# Substitutions in a minibinder against a Smg homolog

The target is the Protein Smg homolog from Betaproteobacteria, or possibly one domain of it. Its binding site consists of helices and their adjoining loops.

Target sequence: MFEVLVYMFENYFESDIHPDHETLSKELFAAGFDQEDINGAFDWYSALESMSEESDAQLGTAGIRIYSEAETKRLSADSLSFMMFLEQAKVLTPAQRELVIDRAMALSQPEVGLEETRWIVLMALWNQDKANDYLFVEDAMFNDNRPTLH

Starting binder, 91 residues: SKKKLEDLEEELEEIERITEKIRKILRRGKFKNLRLLFLYMIMFLSGDALEEMAEFYEELEESDLSEEEKFEKLLEKFIEVLRRNIEKKLQ

Here is the predicted structure of the unmutated complex.
């Protein structure tokens, strides 16, 4: 699943290529990913887009975030340290930190290392800040009957 | 020393590749803010280089510079940090 997320980002999201859902699915299958991983990646990105609409009214200035046992089993010490570093550097807000943790916990792998965490932070904030392209990605994944690309 | 020169050339080519990829994304307007550019750049950094970039990013974000000027200064700093890191590896 994670490998599909990176492939989609590098080949579609950071470029001007915006295929429809059917085309994207076919290209991912042709690239060698199995359908279960492709579907998981679509669901992961769909949930990410939905969550980016969450209110920030609950953002606190409370102290250090305390991680659950489940989170510390999945997220490596380096991953947790990296997120703390970014929050101290004012790169992540508390709401964005929680988004990153949620999306890391949603991966299909038993452990989320530093490399995965760097990617998830980038993907999450990229999606959140691309207002003019937000609806296109969601449409490509969920609304096959959209008007054709130009 | 011949091997060191070949290693230097390879590392410099990698910097050029990374820089051109970033400039391509910038020209397409895909970095919507300075934070996204920073997050992309640190994918290639670790240790002291990452900390140095983060400090510079914070100072730059708080500055009066235009967004375009901030992008250019952050990219300039990134290239400087990458080149310095190569010099350390080859000593």
């Amino acid at each position: 699943m994670f490998e599909v997320l990176v492939y989609m980002f590098e080949n579609y999201f950071e470029s001007d290529i915006h295929p429809d859902h059917e085309t994207l699915s076919k290209e991912l299958f042709a690239a060698g990913f199995d359908q279960e991983d492709i579907n998981g990646a679509f669901d992961w990105y769909s949930a990410l887009e939905s969550m980016s609409e969450e209110s920030d009214a609950q953002l606190g200035t409370a102290g250090i975030r305390i991680y659950s046992e489940a989170e510390t089993k999945r997220l490596s010490a380096d991953s947790l340290s990296f997120m703390m570093f970014l929050e101290q550097a004012k790169v992540l807000t508390p709401a964005q930190r929680e988004l990153v943790i949620d999306r890391a916990m949603a991966l299909s792998q038993p452990e989320v290392g530093l490399e995965e965490t760097r990617w998830i932070v980038l993907m999450a904030l990229w999606n959140q800040d691309k207002a003019n392209d937000y609806l296109f990605v969601e449409d490509a994944m969920f609304n096959d009957n959209r008007p054709t690309l130009h | 020393s011949k091997k060191k020169l070949e290693d230097l050339e390879e590392e410099l080519e990698e910097i050029e590749r990374i820089t051109e990829k970033i400039r391509k994304i910038l020209r397409r307007g895909k970095f919507k803010n300075l934070r996204l550019l920073f997050l992309y750049m640190i994918m290639f950094l670790s240790g002291d280089a990452l900390e140095e970039m983060a400090e510079f990013y914070e100072e730059l974000e708080e500055s009066d510079l235009s967004e375009e000027e901030k992008f250019e200064k952050l990219l300039e700093k990134f290239i400087e940090v990458l080149r310095r890191n190569i010099e350390k590896k080859l000593q």

The binder's second helix lies along the target's V91, W119, V121, L122, L125 and W126, and its third helix covers target F85 and A89. The first helix and the loop after it reach a polar rim that includes target E14, D16 and D129.

All structures and outcomes here are computed predictions, plausible but untested by experiment. Each variant is made from, and compared with, the best design so far, called the template. Substitutions always refer to the binder.

## K21A + I42V

What happens when a lysine in the first helix and an isoleucine in the second both shrink?

Prediction: The variant is predicted to bind worse, so the starting design remains the template. Alanine cannot keep K21's salt bridge to target E14. Valine still touches target F82, but the backbone hydrogen bond to target R118 disappears. Either loss could matter.

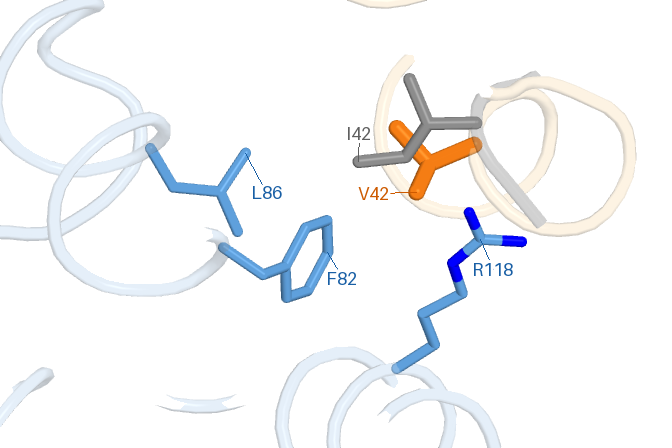
I42V near target F82, L86 and R118, with the old side chain in gray, the new one in orange and target residues in blue. In every panel, a dashed line is a polar contact in that particular model; the description keeps to bonds found in a majority of the models.

## F31V + N33F

How does the binder respond when its loop loses one aromatic ring and gains another?

Prediction: The modelled interface deteriorates sharply. V31 still meets target W126, though with a smaller surface to offer. F33 rests against target D129 and N132, but cannot replace asparagine's hydrogen bond to D129. A nonpolar ring is probably a poor partner for that carboxylate.

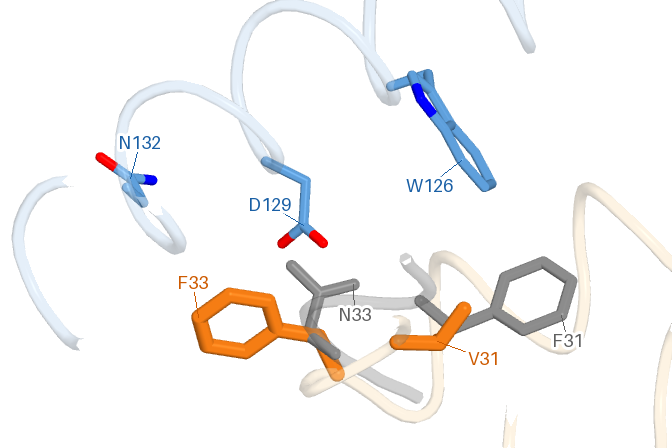
N33F and F31V with target W126, D129 and N132.

## L36Y + M43I + L50I

What follows from reshaping three hydrophobic side chains together?

Prediction: Binding is predicted to be far worse, and the binder cannot be placed reliably. In the template, L36 lies against target L125 and W126, M43 against target R118 and W119, and L50 against target F85. A bulky tyrosine, or isoleucines branching close to the helix backbone, may fit these surfaces poorly.

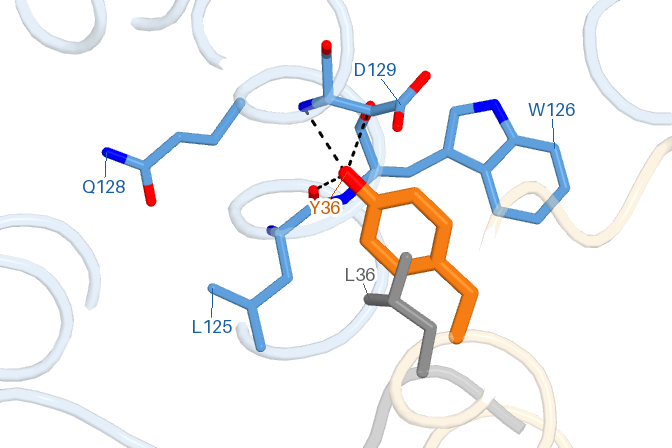
L36Y beside target L125, W126, Q128 and D129.

## L45W + L50Q

What if one leucine becomes aromatic and another polar?

Prediction: The pair is predicted to impair binding. W45 only grazes target R118, and the backbone hydrogen bonds to that arginine from binder positions 42 and 45 both vanish. Q50 stays against target F85. The large indole may disturb the turn that presents the binder's backbone to R118.

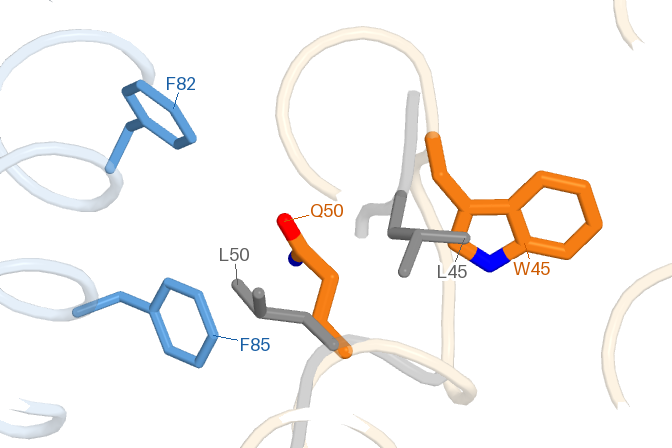
L50Q and L45W with target F82 and F85, the old binder overlaid on the new pose.

## K30R + F38K

How does an arginine in the loop fare alongside a new charge in the second helix?

Prediction: Much weaker binding is expected, with no dependable arrangement of the complex. The template's K30 hydrogen-bonds to the backbone of target S15, pairs with D16 and leans on W126, while binder F38 covers target V91. Arginine may upset that network, or lysine may be costly beside the nonpolar valine.

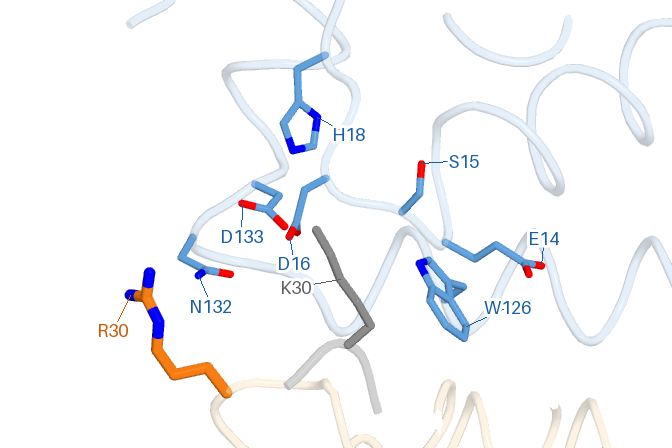
K30R near target S15, D16 and W126, the variant overlaid on the template's pose.

## K32R + Y40H

What do arginine in the loop and histidine in the second helix do?

Prediction: This variant is predicted to bind worse. R32 turns a simple contact with target D129 into a salt bridge and reaches Y134 and F136. H40 keeps target L122, touches W126 and hydrogen-bonds to E14. However, the binder shifts: K30 loses its salt bridge to target D16, and both K30 and F31 leave target W126. The new contacts apparently do not repay those losses.

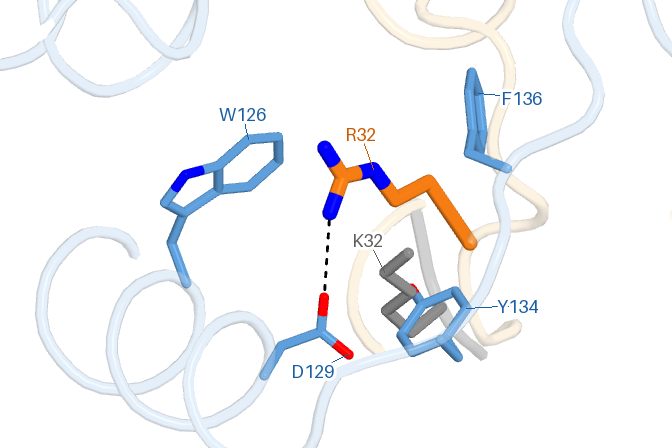
K32R with target W126, D129, Y134 and F136, the old binder overlaid on the new pose.

## F31Y + K32R

What if the same arginine accompanies an added hydroxyl on the neighbouring ring?

Prediction: The modelled interface deteriorates. Y31 no longer holds target W126, and R32 trades target D129 and K130 for a salt bridge with D133. Binder K30 again loses its pairing with target D16, suggesting that changes here spread along the loop.

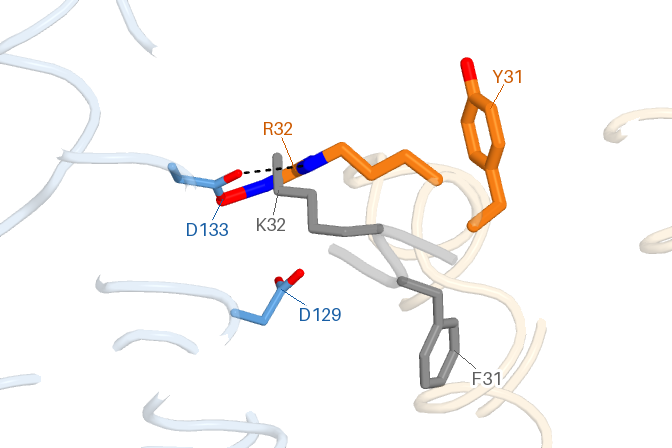
K32R and F31Y with target D129 and D133, the old binder overlaid on the new pose.

## R28K + F38M

What comes of two substitutions that preserve charge and hydrophobic character?

Prediction: Together they are predicted to impair binding. R28 skims target E14, S15 and D16, whereas lysine brushes only S15. M38 makes scant contact with target V91, where phenylalanine sits in the template, and binder R35 slips off target L125. Several small losses may add up.

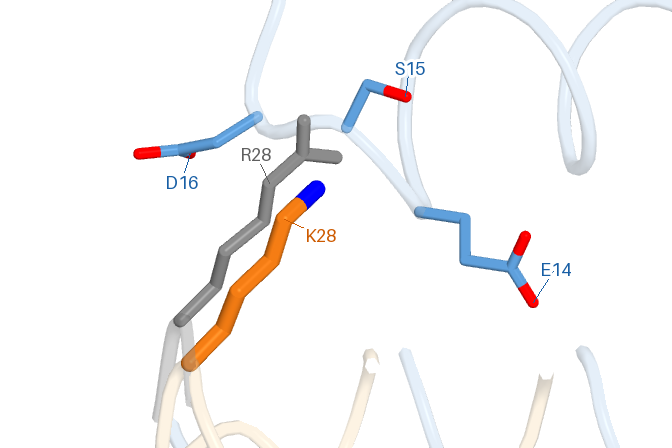
R28K beside target E14, S15 and D16.

## R35K + M43L

How does the second helix fare with lysine for arginine and leucine for methionine?

Prediction: The variant is predicted to bind better and becomes the template. K35 keeps the hydrogen bond to target V91's backbone and the contacts with V91 and L125, while giving up arginine's bonds to target Q96 and D129. L43 retains target R118 and W119 and adds L122, and binder L50 gains target F82. Leucine may fill this hydrophobic patch with less loss of flexibility than methionine, but neither substitution is tested alone.

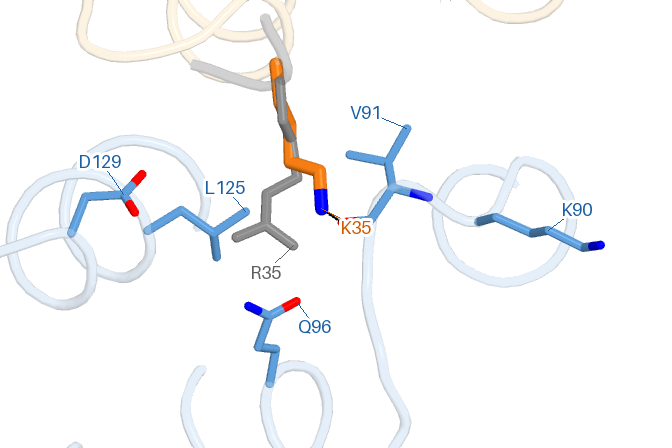
R35K with target V91, Q96, L125 and D129.

## F38V + Y57F

What is the effect of trimming two aromatic side chains?

Prediction: Predicted binding is far worse, and the binder's position becomes uncertain. Both residues touch target V91 in the starting design. Losing a ring and a hydroxyl might alter how the second and third helices fit together, but the contacts alone do not explain so large an effect.

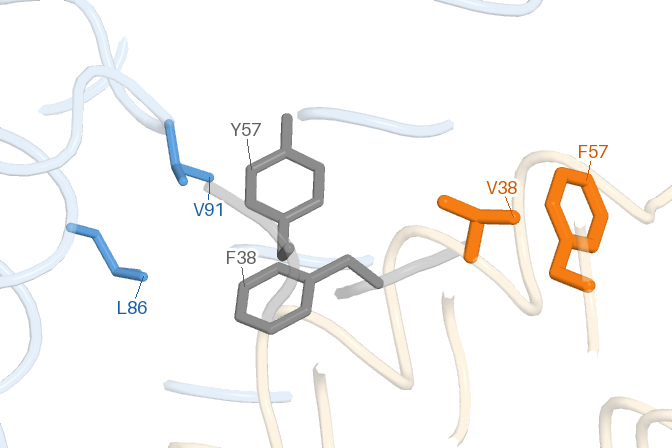
F38V and Y57F near target L86 and V91.

## F31V + L36G + Y40R

What happens when two hydrophobic residues shrink and a tyrosine becomes arginine?

Prediction: These substitutions are predicted to impair binding severely, leaving no trustworthy model of the complex. In the template, F31 and L36 share target W126, L36 also meets target L125 and D129, and Y40 now hydrogen-bonds to target E14. Glycine removes a side chain and tends to loosen helices, which may compound the loss of two rings.

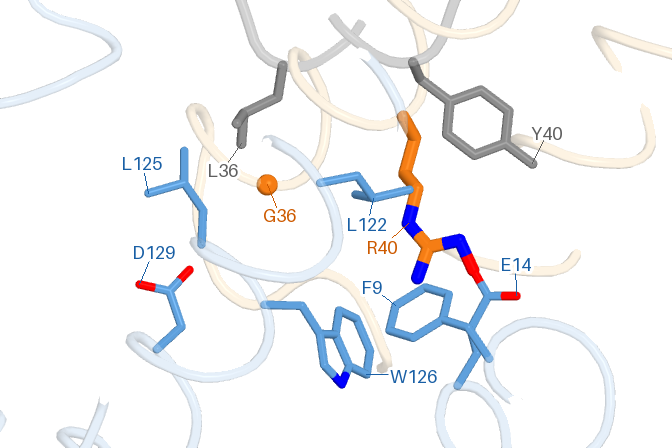
Y40R and L36G with target E14, L122, L125 and W126.

## F31M + K35G + I42E

How does the site respond to methionine in the loop, with glycine and glutamate in the second helix?

Prediction: The variant is expected to bind far worse, and its placement is unresolved. The template sets F31 against target W126, K35 against target V91 and L125, and I42 against target F82. Glycine cannot supply lysine's packing, and glutamate would put a charge against a nonpolar ring, so several causes are plausible.

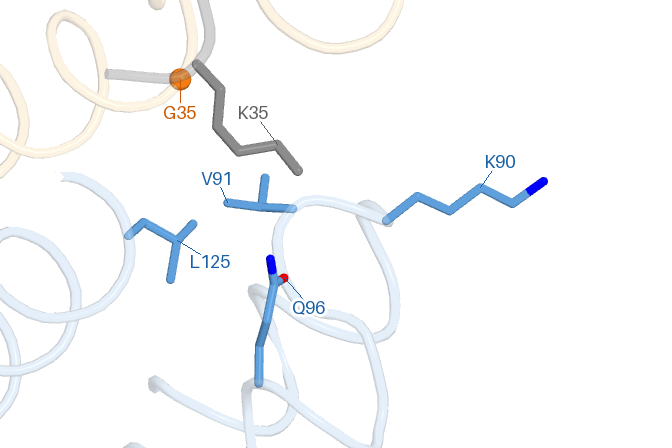
K35G near target V91, Q96 and L125, the variant overlaid on the template's pose.

## K30I + E51L

What if two charged residues become hydrophobic?

Prediction: The modelled interface deteriorates greatly. I30 touches only target E14, losing lysine's interactions with S15, D16 and W126. L51 hardly reaches target F85, which glutamate contacts. The binder shifts, and new bonds from R28 to target S15 and from K32 to target D133 seem unable to compensate. Isoleucine probably suits this acidic rim poorly.

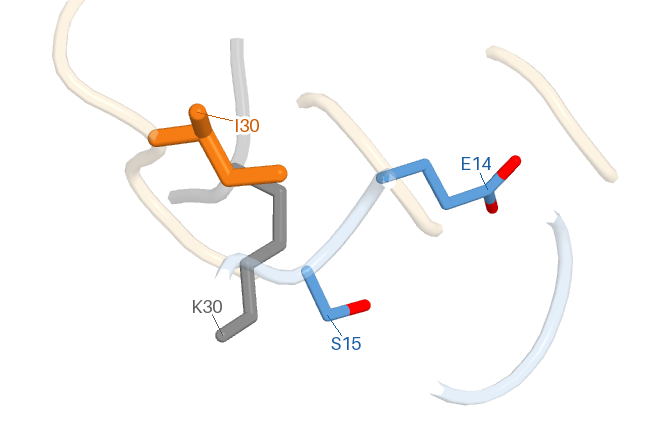
K30I with target E14 and S15, the old binder overlaid on the new pose.

## L12F + K30R + L43Q

What results from phenylalanine in the first helix, arginine in the loop and glutamine in the second helix?

Prediction: Binding is predicted to worsen. Position 12 makes no lasting target contact before or after. R30 keeps the salt bridge to target D16 but moves its hydrogen bond from the backbone of S15 to that of F13. Q43 bonds to target R118's backbone while abandoning W119 and L122, likely a poor exchange for hydrophobic packing.

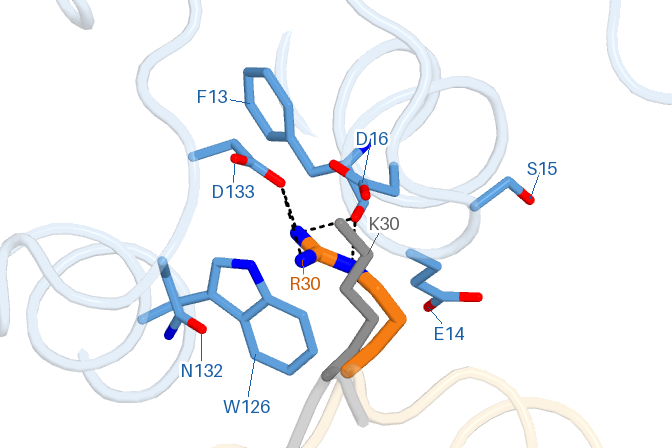
K30R among target F13, E14, S15, D16 and W126.

## A54L + E59A + L82K

How does a larger residue at position 54 fare, combined with charge changes in the third and fourth helices?

Prediction: The combination is predicted to improve binding and is carried forward as the template. Alanine touches only target F85, whereas L54 spans F85 and A89, although binder F38 loses target V91. Binder positions 59 and 82 have no persistent target contact in either design. Broader hydrophobic coverage is a plausible cause, but the more positive net charge could also help against this acidic target.

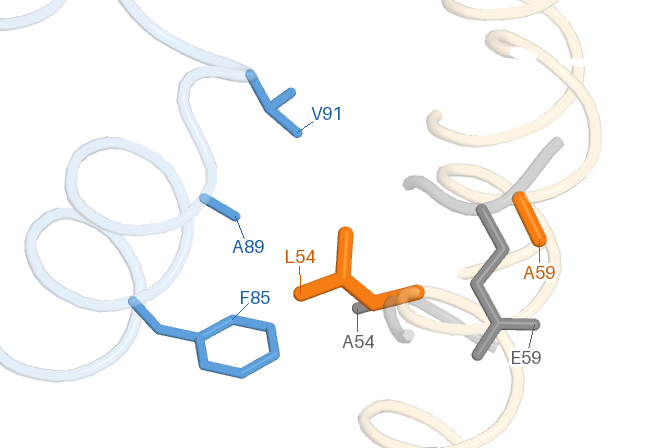
A54L and E59A with target F85, A89 and V91.

## K2R + K32R

What does exchanging two lysines for arginines do?

Prediction: Predicted binding is essentially unchanged, and the template stays. Position 2 does not engage the target with either side chain. K32, now resting on target A131, gives way to an arginine that hydrogen-bonds to target D129's backbone and pairs with D133. Such bonds at the rim may gain little because water competes for them.

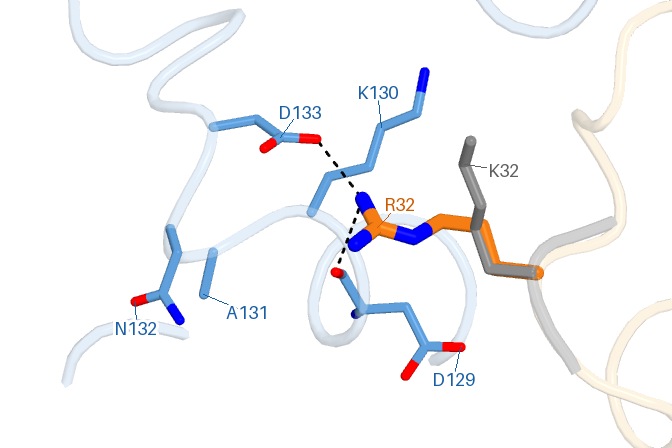
K32R near target D129, A131 and D133.

## K21S + L36M + Y40N

What follows when two small polar residues and a methionine enter the interface?

Prediction: The variant is predicted to bind much worse, with no reliable binding geometry. In this template, K21 pairs with target E10, L36 contacts target L125, W126 and D129, and Y40 lies on target L122. Serine cannot form the salt bridge, asparagine offers little hydrophobic surface, and methionine may not reproduce leucine's fit.

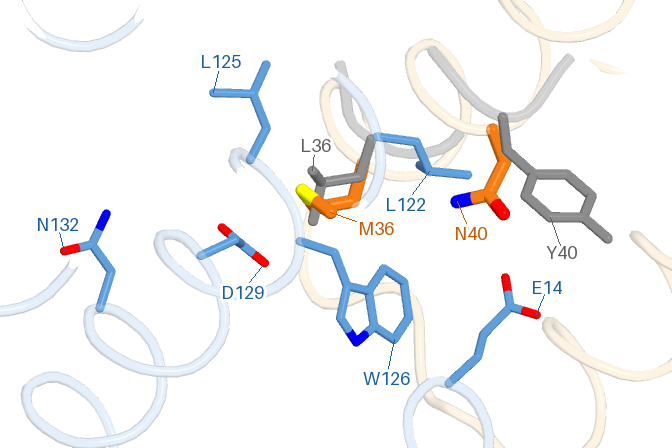
L36M and Y40N with target L122, L125, W126 and D129.

## K21R + L39W + L43W

What happens with two tryptophans in the second helix and an arginine in the first?

Prediction: A large loss of binding is predicted, and the model cannot settle on a complex. Arginine could in principle preserve K21's salt bridge to target E10. But L39 already sits against target V121 and L125, and L43 against target R118, W119 and L122, probably leaving too little room for two indoles.

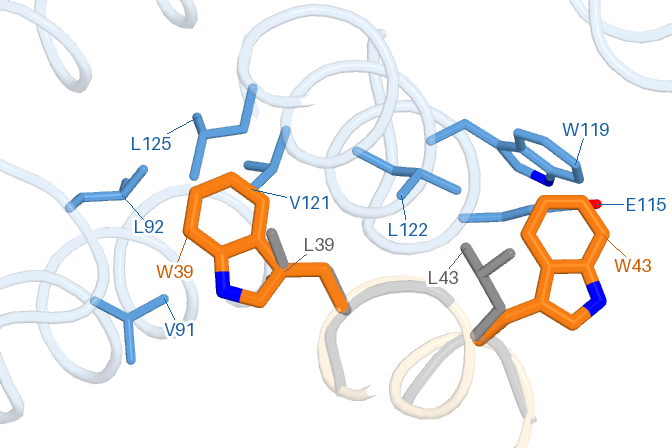
L43W and L39W near target W119, V121, L122 and L125, the variant overlaid on the template's pose.

## R35K + M43L + A54L + E59A + L82K

The best design carries these five substitutions. It is predicted to bind far better than the starting design, and its interface is modelled with confidence.

Final sequence: SKKKLEDLEEELEEIERITEKIRKILRRGKFKNLKLLFLYMILFLSGDALEEMLEFYEALEESDLSEEEKFEKLLEKFIEVKRRNIEKKLQ

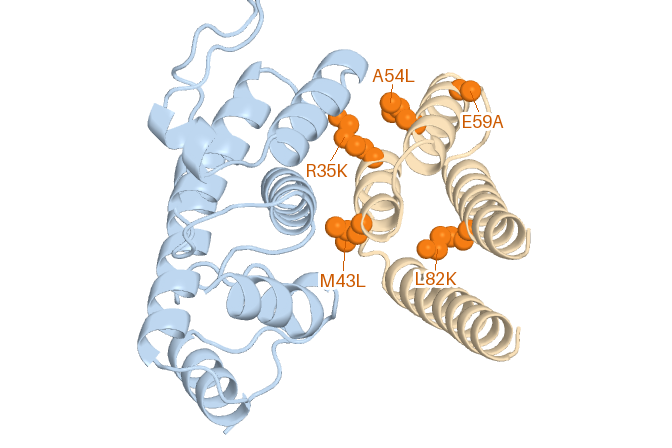
The final complex, with the target in pale blue, the binder in pale orange and side chains that differ from the start as orange spheres.

## What this target wants from a binder

Because every variant combines substitutions, preferences at single positions are inferences. The predictions favor medium-sized aliphatic side chains along the binder's second helix: L36 against target L125 and W126, L39 against target V121 and L125, I42 against target F82, and L43 against target W119 and L122. Leucines at binder positions 50 and 54 extend this surface over target F85 and A89, while aromatic F31 and Y40 cover target W126 and L122.

Around that core, they favor specific polar contacts: K21 with a target glutamate, K30 with target S15 and D16, N33 with target D129, K35 with the backbone of target V91, and the binder's backbone at 42 and 45 with target R118.

They disfavor variants that put large rings, glycine or polar groups in place of the aliphatic core, that replace binder F31, F38 or Y40, or that gain salt bridges at the rim while disturbing K30's network.